The target is a MoaD/ThiS family protein from Methanomicrobiaceae.

Target sequence: MVSIEITVFARFKETFGGLRKLEISEDKCRDFSVKDALLKLCSETEGGYEVLFDSDEEILDSVLLMHNKKRISAGDADDIIIQDGDGIVLYPPVSGG

Starting antibody, heavy chain (HC) then light chain (LC), each numbered sequentially from its first residue: VH: EVQLLQSGAELVRPGALVKLSCKASGFDFTNLDIHWVKQRPEQGLEWFGWIIPEIGAAIYDPKFQGKASITADTSSNTAYLQLSSLTSEDTAVYYCAGDLFDDTEIDYWGQGTSVTVSS VL: DVLMTQTPLSLPVSLGDQASISCRSSQSLLQYDGNNYLEWYLQKPGQSPKLLIYKASNRFSGVPDRFSGSGSGTDFTLKISRVEAEDLGVYYCFQNRTNRLTFGGGTKLEIK

Folding the sequences together gives this model.
Amino acid sequence: MVSIEITVFARFKETFGGLRKLEISEDKCRDFSVKDALLKLCSETEGGYEVLFDSDEEILDSVLLMHNKKRISAGDADDIIIQDGDGIVLYPPVSGG
Amino acid sequence: EVQLLQSGAELVRPGALVKLSCKASGFDFTNLDIHWVKQRPEQGLEWFGWIIPEIGAAIYDPKFQGKASITADTSSNTAYLQLSSLTSEDTAVYYCAGDLFDDTEIDYWGQGTSVTVSS
Amino acid sequence: DVLMTQTPLSLPVSLGDQASISCRSSQSLLQYDGNNYLEWYLQKPGQSPKLLIYKASNRFSGVPDRFSGSGSGTDFTLKISRVEAEDLGVYYCFQNRTNRLTFGGGTKLEIK
Repeated sequence: MVSIEITVFARFKETFGGLRKLEISEDKCRDFSVKDALLKLCSETEGGYEVLFDSDEEILDSVLLMHNKKRISAGDADDIIIQDGDGIVLYPPVSGG
Repeated sequence: EVQLLQSGAELVRPGALVKLSCKASGFDFTNLDIHWVKQRPEQGLEWFGWIIPEIGAAIYDPKFQGKASITADTSSNTAYLQLSSLTSEDTAVYYCAGDLFDDTEIDYWGQGTSVTVSS
Repeated sequence: DVLMTQTPLSLPVSLGDQASISCRSSQSLLQYDGNNYLEWYLQKPGQSPKLLIYKASNRFSGVPDRFSGSGSGTDFTLKISRVEAEDLGVYYCFQNRTNRLTFGGGTKLEIK
């Protein structure tokens, strides 16, 4: 069993709450990406999909991501395979630097 | 280069609250992720949380939730650690430490702040 | 949480000796990108910790080449080829692969 945590900040808390824990069976996580984790989160959360994704299943520009303290792009999210104990952070863009 | 300067030693009573500071200089604070590390007398190092100053978002080891509150003020380039309901278990040196945004290694350390909780 | 176990707890050496410190993690520190997310720190008496090695084997800037890190997965080693007096202190391994970062218990390097 692989366990990951998704920490959600700012306006995304209204949809997802603050901290979400996802459990994935080991036989299913061999190719389970960060993007797959977000899709799973959305499947478990009413209204979640429209908050994170557009109609083409692309992560919205309004969604910023970290994986284990590294900021990642939407493209990276599909290529990064999750492992047990991983953390994902979701937050919106902030104004200014 | 980045320097992290921490506030001075604290002598406090059990049950009190203390707020420690960690001021960054030499770099834009929003380009650092700030970690907090505890070291009890003659004991090892214990990481207990970090903050993303750009968004004010803190992530904690569960053992420290409710005990520690990590915040940041980007206008003053300062991170804060607030410790509540102090007991003798909280007597320690507290380090702030930083990595550059998107790095994984922690390569900048403050000098540490000694907190002593006396009965 | 990832448990990090260091051995030995204390390592007495003579100046000029080779020293070897072991670190074992309860989970693999090898990430999908091929890197092992294991760091080594030295804390000299009365000082803050100082980064020596990152990603298991890369020396941090300014660290003498007598320090070397090796290992992969769950087993890692820090070696000092010729111990000098300035190397005295406590060595910590540290993992940063997971969401909750953990230090080893430390190894005290003592002269003599």

Everything said here about structure or binding was computed by a prediction model; none of it was measured in a laboratory.

Note: HC I52F/LC R97Q/LC R100K is expected to weaken the complex with the target, and by a wide margin. In the starting antibody, HC Ile52 (CDR-H2) packed on the target's Met66. LC Arg97 (CDR-L3) was far busier: its side chain formed a salt bridge with Asp86, hydrogen-bonded to the backbone of Asp84 and lay against Gln83, while its own backbone hydrogen-bonded to Asn68. LC Arg100, also in CDR-L3, paired with Glu5. The variant gave no pose clear enough to read new contacts from. One likely factor is that Gln, being neutral, could not replace the charge of Arg97 beside Asp86. The starting antibody remained the working design.

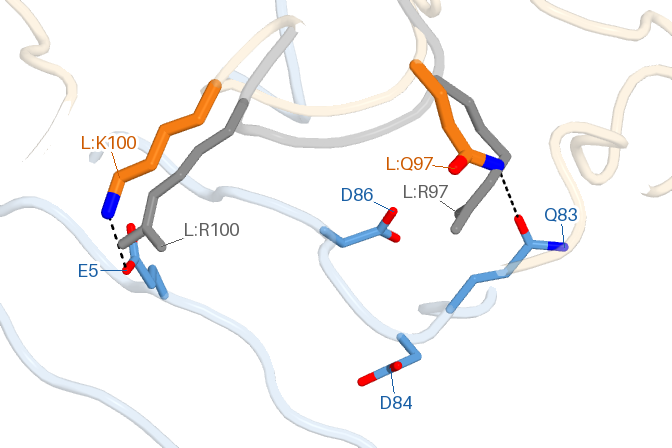
LC R97Q and LC R100K with target residues Glu5, Gln83, Asp84 and Asp86; the old side chains are gray, the new ones orange and the target's residues blue. Dashes in these pictures mark polar contacts in a single prediction; some don't hold up in repeat predictions, and the text doesn't count them.

Here's the takeaway for HC T30D/LC Y32E: predicted binding deteriorates. HC Thr30 (CDR-H1) had no steady contact with the target, and neither did Asp30. LC Tyr32 (CDR-L1) had packed on Ile80 while its backbone hydrogen-bonded to Gln83. Glu32 kept that backbone bond and lay against Gln83, but lost Ile80. Elsewhere, HC Glu54 gained a salt bridge with Arg71, while HC His35 lost its packing on Lys69. A charged Glu was probably a poor substitute for an aromatic ring next to the greasy Ile80. The working design did not change.

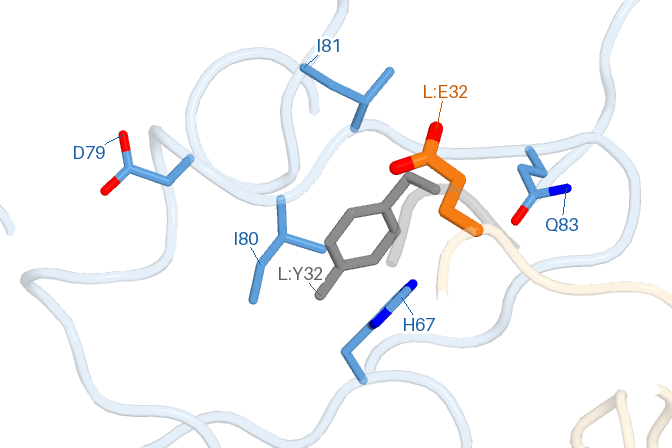
LC Y32E with target residues His67, Asp79, Ile80, Ile81 and Gln83.

Where HC I55L/LC Q27K/LC T98H is made, this binder's predicted affinity slips. HC Ile55 (CDR-H2) had packed on Tyr91 and Val94; Leu55 kept Tyr91, and its backbone hydrogen-bonded to that residue, but Val94 was lost. LC Gln27 (CDR-L1) had only grazed Asp84, and Lys27 made no steady contact. LC Thr98 (CDR-L3) packed on Gly85, as did His98. Next to it, LC Asn99 lost its backbone-to-backbone hydrogen bond with Gly85. The bulkier His may have disturbed that pairing, though the three mutations were not separated. None was kept.

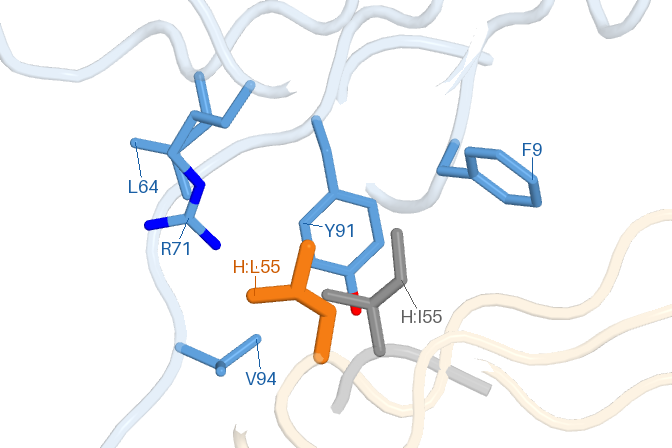
HC I55L with target residues Phe9, Leu64, Arg71, Tyr91 and Val94.

With HC I52V/HC A58M in place, the binder is predicted to match the working design. Both positions lie in CDR-H2. Val52 still packed on Met66, as Ile52 had. HC Ala58 had grazed Phe9, whereas Met58 grazed Thr7 instead. HC Glu54 also gained a salt bridge with Arg71, with no visible benefit to the prediction. Val is only slightly smaller than Ile and equally nonpolar, which fits the small effect. With no gain to bank, the working design stayed as it was.

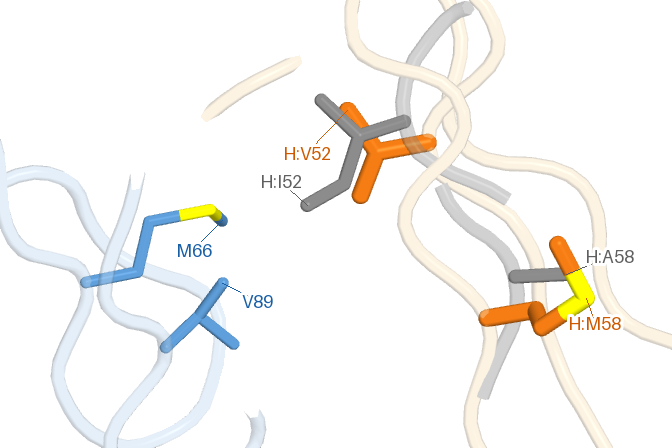
HC I52V and HC A58M with target residues Met66 and Val89.

Let's talk about LC Q31D/LC T98G. It is predicted to help binding to the target. LC Gln31 (CDR-L1) had touched His67, Asn68 and Gln83 only lightly. Asp31 hydrogen-bonded to Asn68 and formed a salt bridge with Lys70, although it also sat near the like-charged Asp86. In CDR-L3, Gly98 gave up Thr98's packing on Gly85 for light touches on its surroundings. LC Asn96 gained a hydrogen bond to Lys69 and HC Ile59 came to pack on Thr7, while LC Asn99 lost its hydrogen bonds to Glu5 and Gly85. The new negative charge facing Lys70 is a plausible contributor, but the credit cannot be divided between the two mutations. Both were carried forward into a new working design.

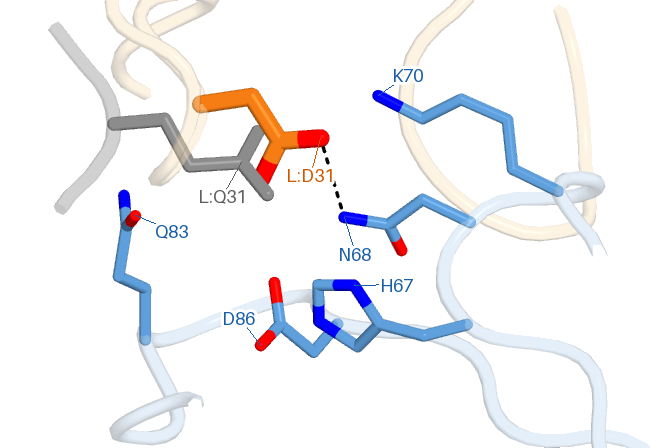
LC Q31D with target residues His67, Asn68, Lys70, Gln83 and Asp86.

HC I52M/LC D31N/LC Y37G seems to diminish predicted affinity. Met52 packed on Phe9 as well as Met66, so that position gained contact. LC Asn31 kept the hydrogen bond to Asn68 but lost the salt bridge with Lys70. LC Tyr37 (CDR-L1) had lightly touched Lys70, and Gly37 did not reach it steadily. LC Asn96 also lost its hydrogen bond to Lys69. Asn is neutral, so it could not pair with Lys70 as Asp31 had; that may be part of the cost. The working design kept Asp31, Tyr37 and HC Ile52.

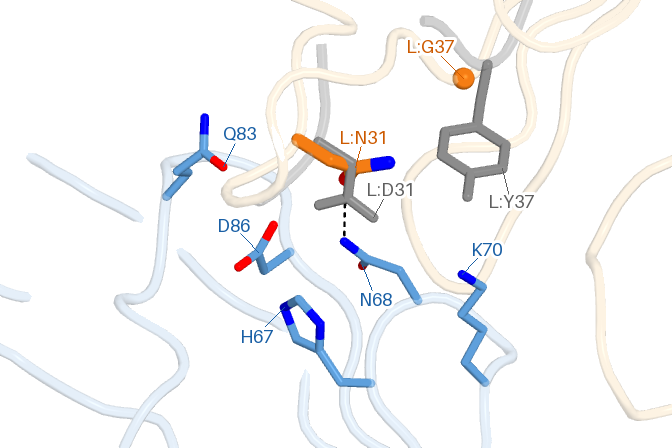
LC D31N and LC Y37G with target residues His67, Asn68, Lys70, Gln83 and Asp86.

Note: LC N96E/LC G98R/LC N99Q is expected to weaken the complex with the target. All three positions are in CDR-L3. Glu96 replaced Asn96's hydrogen bond to Lys69 with a salt bridge, Arg98 formed one with Asp86, and Gln99 packed on Gly87 just as Asn99 had. On paper, this looks like a richer interface. Yet HC Ile59 lost Thr7, the backbone of LC Leu30 lost its hydrogen bond to Gln83, and LC Asp31 lost Asn68. The contacts do not settle why the balance was unfavorable. The working design was left alone.

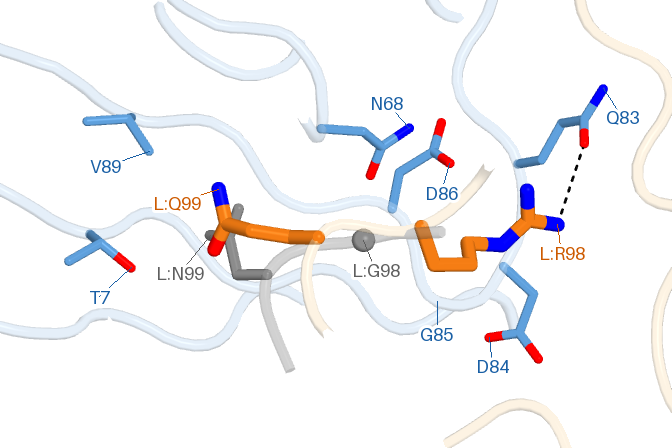
LC N99Q and LC G98R with target residues Thr7, Asn68, Gln83, Asp84, Gly85, Asp86 and Val89.

Here's the takeaway for HC E54I/HC I59V: predicted binding deteriorates. Both residues sit in CDR-H2. In the working design, Glu54 formed a salt bridge with Arg71; Ile54 could only brush Val94. Ile59 had packed on Thr7 and Phe9, and the smaller Val59 merely grazed them. Losing a charge pair and trimming a nonpolar side chain could each have contributed, but the variant does not say how much. HC Glu54 and HC Ile59 stayed in place.

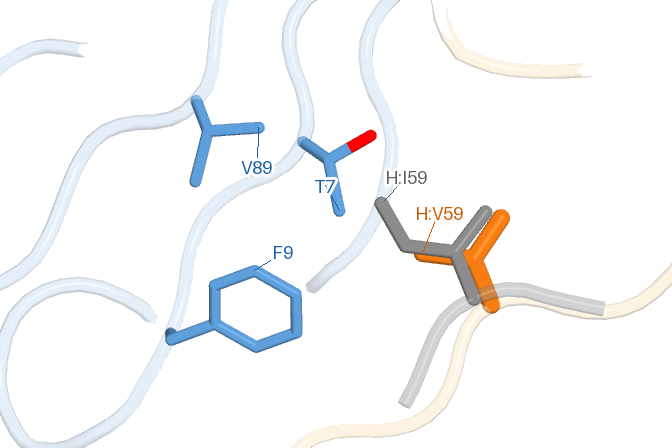
HC I59V with target residues Thr7, Phe9 and Val89.

Where HC I59L/LC Y32M/LC R97N is made, this binder's predicted affinity slips a long way. Before the change, HC Ile59 packed on Thr7 and Phe9, and LC Tyr32 on His67 and Ile80, with its backbone bonded to Gln83. LC Arg97 held Asp86 through a salt bridge and hydrogen-bonded to the backbone of Asp84. The new arrangement was too uncertain to assign contacts. Asn is shorter than Arg and uncharged, so losing the Asp86 pairing is a reasonable suspect, but three mutations came together. The working design stood.

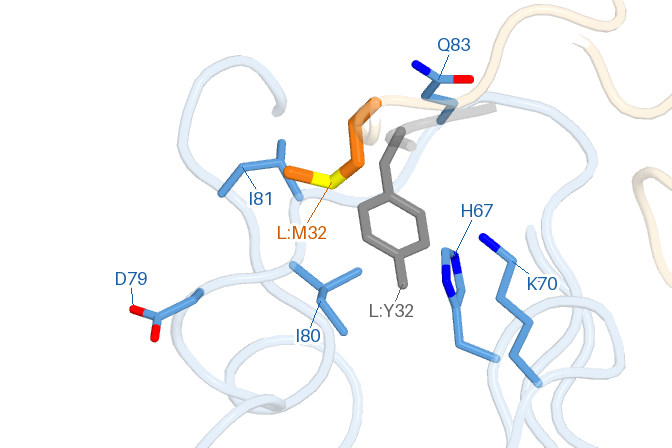
LC Y32M with target residues His67, Lys70, Asp79, Ile80, Ile81 and Gln83.

With LC D31I/LC R97I in place, the binder is predicted to underperform the working design badly. The mutations removed two charged side chains: Asp31, which had paired with Lys70 and hydrogen-bonded to Asn68, and Arg97, which had paired with Asp86 and hydrogen-bonded to the backbone of Asp84. No trustworthy pose emerged, so the replacement contacts are unknown. Ile can neither form a salt bridge nor hydrogen-bond through its side chain, which probably left these charged target residues without partners. Asp31 and Arg97 were retained.

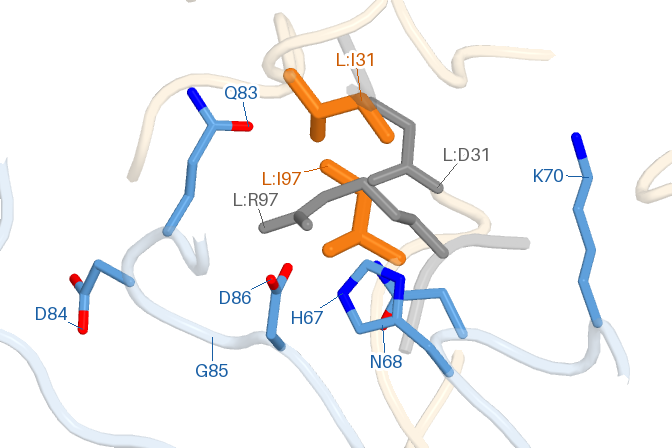
LC D31I and LC R97I with target residues His67, Asn68, Lys70, Gln83, Asp84, Gly85 and Asp86.

Let's talk about HC D33Y/HC A58S/HC D99E. It is predicted to help binding to the target. HC Asp33 (CDR-H1) and HC Asp99 (CDR-H3) had made no steady contact. Tyr33 packed on Met66 and Lys69, and its side chain hydrogen-bonded to the backbone of Lys69. Glu99 formed a salt bridge with Lys69. Ser58, like Ala58, only grazed Phe9. HC Ile52 lost its packing on Met66 along the way. Glu is longer than Asp, which may have helped it reach Lys69, but the variant does not rank its mutations. All three joined the working design.

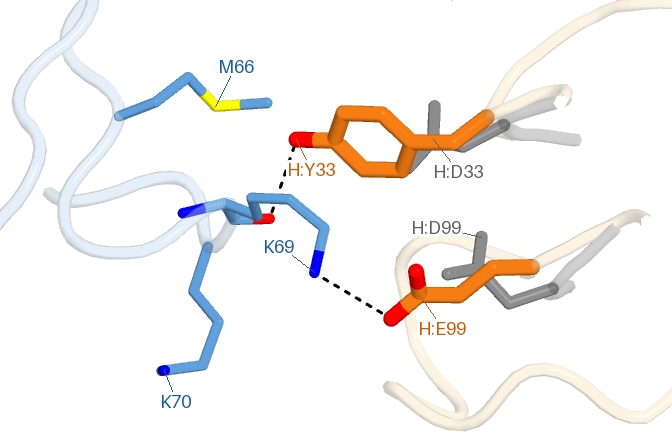
HC D33Y and HC D99E with target residues Met66, Lys69 and Lys70.

HC Y33W/LC N96D/LC R100N seems to diminish predicted affinity severely. Trp33 still packed on Met66 and Lys69 but lost the hydrogen bond to the backbone of Lys69. Asp96 exchanged Asn96's hydrogen bond to Lys69 for a salt bridge. LC Arg100 had paired with Glu5, despite sitting near the like-charged Lys21, and Asn100 made no steady contact. HC Ile52 regained Met66, which did not rescue the prediction. The neutral Asn100 left Glu5 without its charge partner, a plausible part of the loss. The working design kept its Tyr, Asn and Arg.

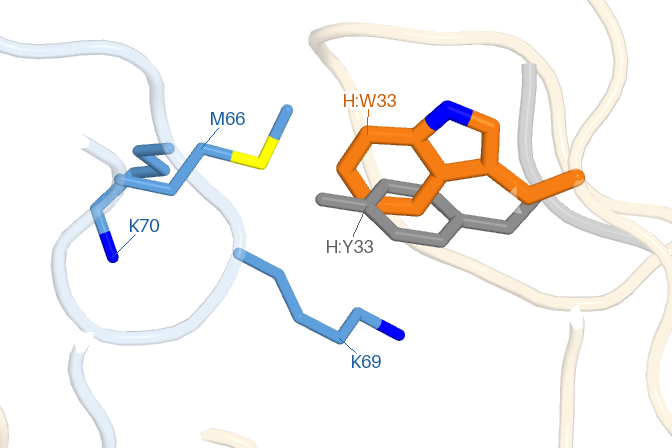
HC Y33W with target residues Met66, Lys69 and Lys70.

Note: LC Y37I/LC R97I/LC L101W is expected to weaken the complex with the target, again by a wide margin. LC Tyr37 had lightly touched Lys70, and LC Leu101 (CDR-L3) had lightly touched Lys69. Arg97 was the substantial contact, with its salt bridge to Asp86 and its hydrogen bond to the backbone of Asp84. The variant's pose was too poorly defined to interpret. Replacing a charged Arg with a nonpolar Ile is the likeliest problem, though it was not tested alone. None of these mutations was adopted.

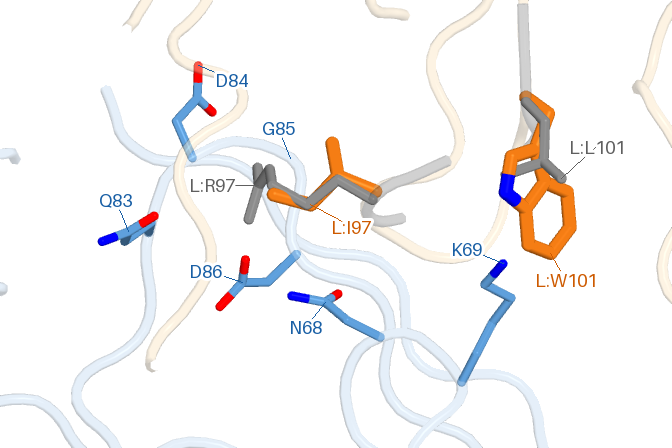
LC R97I and LC L101W with target residues Asn68, Lys69, Gln83, Asp84, Gly85 and Asp86.

Here's the takeaway for LC Y32I/LC R97I: predicted binding deteriorates sharply. Here the pose could be read, and it had shifted. Ile32 lost Tyr32's packing on His67 and Ile80 and only grazed Asp79. Ile97 kept no side-chain contact; its backbone hydrogen-bonded to Asn68. LC Asp33 gained a salt bridge with Lys70, but LC Asp31 lost Asn68 and HC Thr104 lost Lys70. Removing an aromatic ring and a positive charge together may have loosened the light chain's hold. Tyr32 and Arg97 remained.

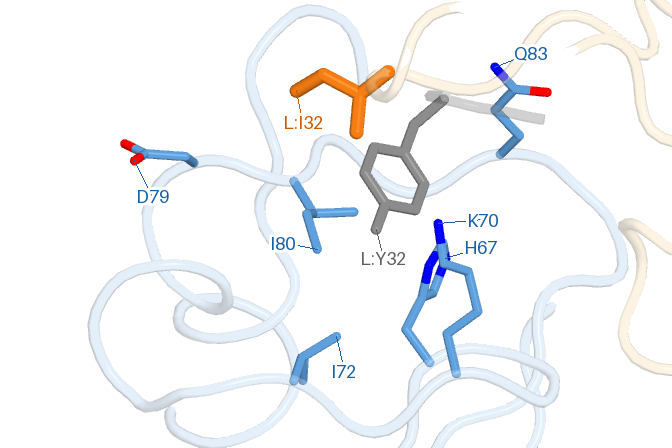
LC Y32I with target residues His67, Lys70, Ile72, Asp79, Ile80 and Gln83.

Where HC Y33N/HC F101Q/HC D103G is made, this binder's predicted affinity slips. Asn33 only grazed Lys69, losing Tyr33's packing and its hydrogen bond. HC Phe101 (CDR-H3) had packed on Met66, whereas Gln101 just touched Lys69. HC position 103, also in CDR-H3, had no steady contact before or after. HC Ile52 regained Met66, but HC Thr104 lost Lys70. Two aromatic side chains gave way to smaller polar ones, which probably reduced nonpolar contact around Met66. The working design was unchanged.

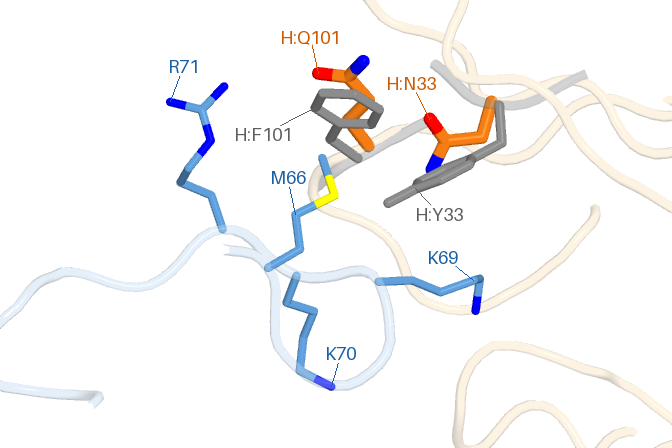
HC Y33N and HC F101Q with target residues Met66, Lys69, Lys70 and Arg71.

With HC A57G/LC L30M in place, the binder is predicted to outperform the working design. HC Ala57 (CDR-H2) had packed on Phe9, and Gly57 only grazed it. In exchange, HC Trp50 came to pack on Phe9 and Val89, and HC Ile55 on Phe9. LC Met30 (CDR-L1) kept the backbone hydrogen bond to Gln83 that Leu30 had made. The smaller Gly may have left room for larger neighbors at Phe9, but the contribution of Met30 is unresolved. Both mutations were carried forward.

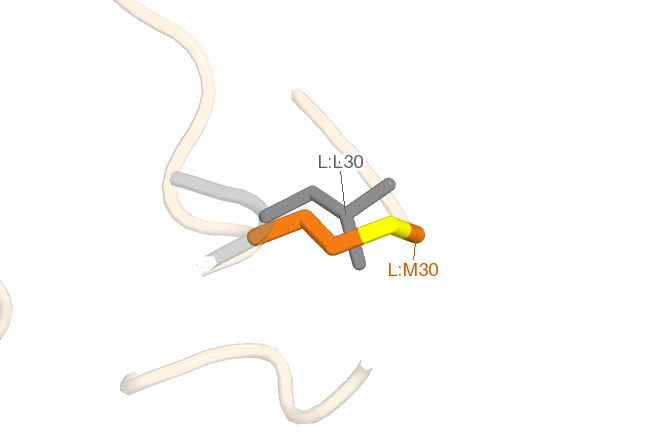
LC L30M, with no target residue close enough to be drawn.

That variant was the overall best, predicted to bind far better than the starting antibody. It carried HC D33Y/HC A57G/HC A58S/HC D99E and LC L30M/LC Q31D/LC T98G.

Final design, HC then LC: VH: EVQLLQSGAELVRPGALVKLSCKASGFDFTNLYIHWVKQRPEQGLEWFGWIIPEIGGSIYDPKFQGKASITADTSSNTAYLQLSSLTSEDTAVYYCAGELFDDTEIDYWGQGTSVTVSS VL: DVLMTQTPLSLPVSLGDQASISCRSSQSLMDYDGNNYLEWYLQKPGQSPKLLIYKASNRFSGVPDRFSGSGSGTDFTLKISRVEAEDLGVYYCFQNRGNRLTFGGGTKLEIK

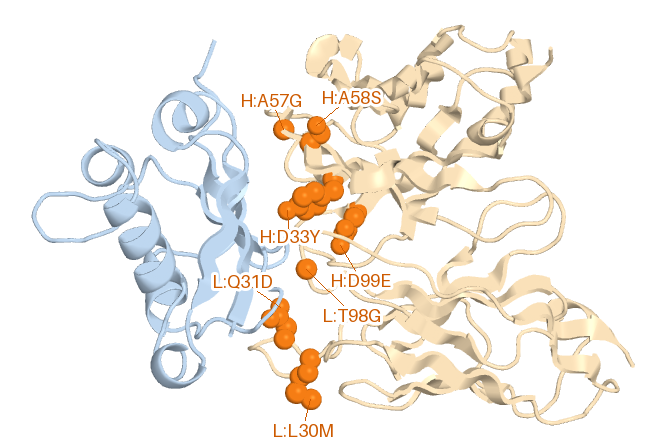
The whole final complex, with the target in pale blue, the binder in pale orange and the side chains that differ from the start as orange spheres.

What does this target want from a binder? The predictions favor a light chain that matches its charges. LC 97 should stay Arg, facing Asp86: Gln, Asn and Ile all appeared in variants that fell far behind, though always alongside other mutations. LC 100 also favored Arg, opposite Glu5, with the same caveat for Lys and Asn. At LC 31, Asp suited Lys70, while Asn and Ile came with losses. LC 32 favored an aromatic Tyr against His67 and Ile80; Glu, Met and Ile all accompanied poorer predictions.

On the heavy chain, position 33 favored Tyr, which combined packing with a hydrogen bond at Lys69; Trp and Asn did worse in company. Glu99 offered that lysine a negative partner. Around Phe9, Met66 and Val89, the predictions favored nonpolar bulk from Trp50, Ile55, Ile59 and Phe101, with a small residue at position 57. HC 52 tolerated Val, but Phe and Met came with losses.

Avoid neutralizing the paired charges or shrinking the nonpolar contacts. Be wary, too, of adding charge simply because a partner is nearby: acidic residues at LC 96 gained salt bridges with Lys69, yet both variants containing them were predicted to be worse.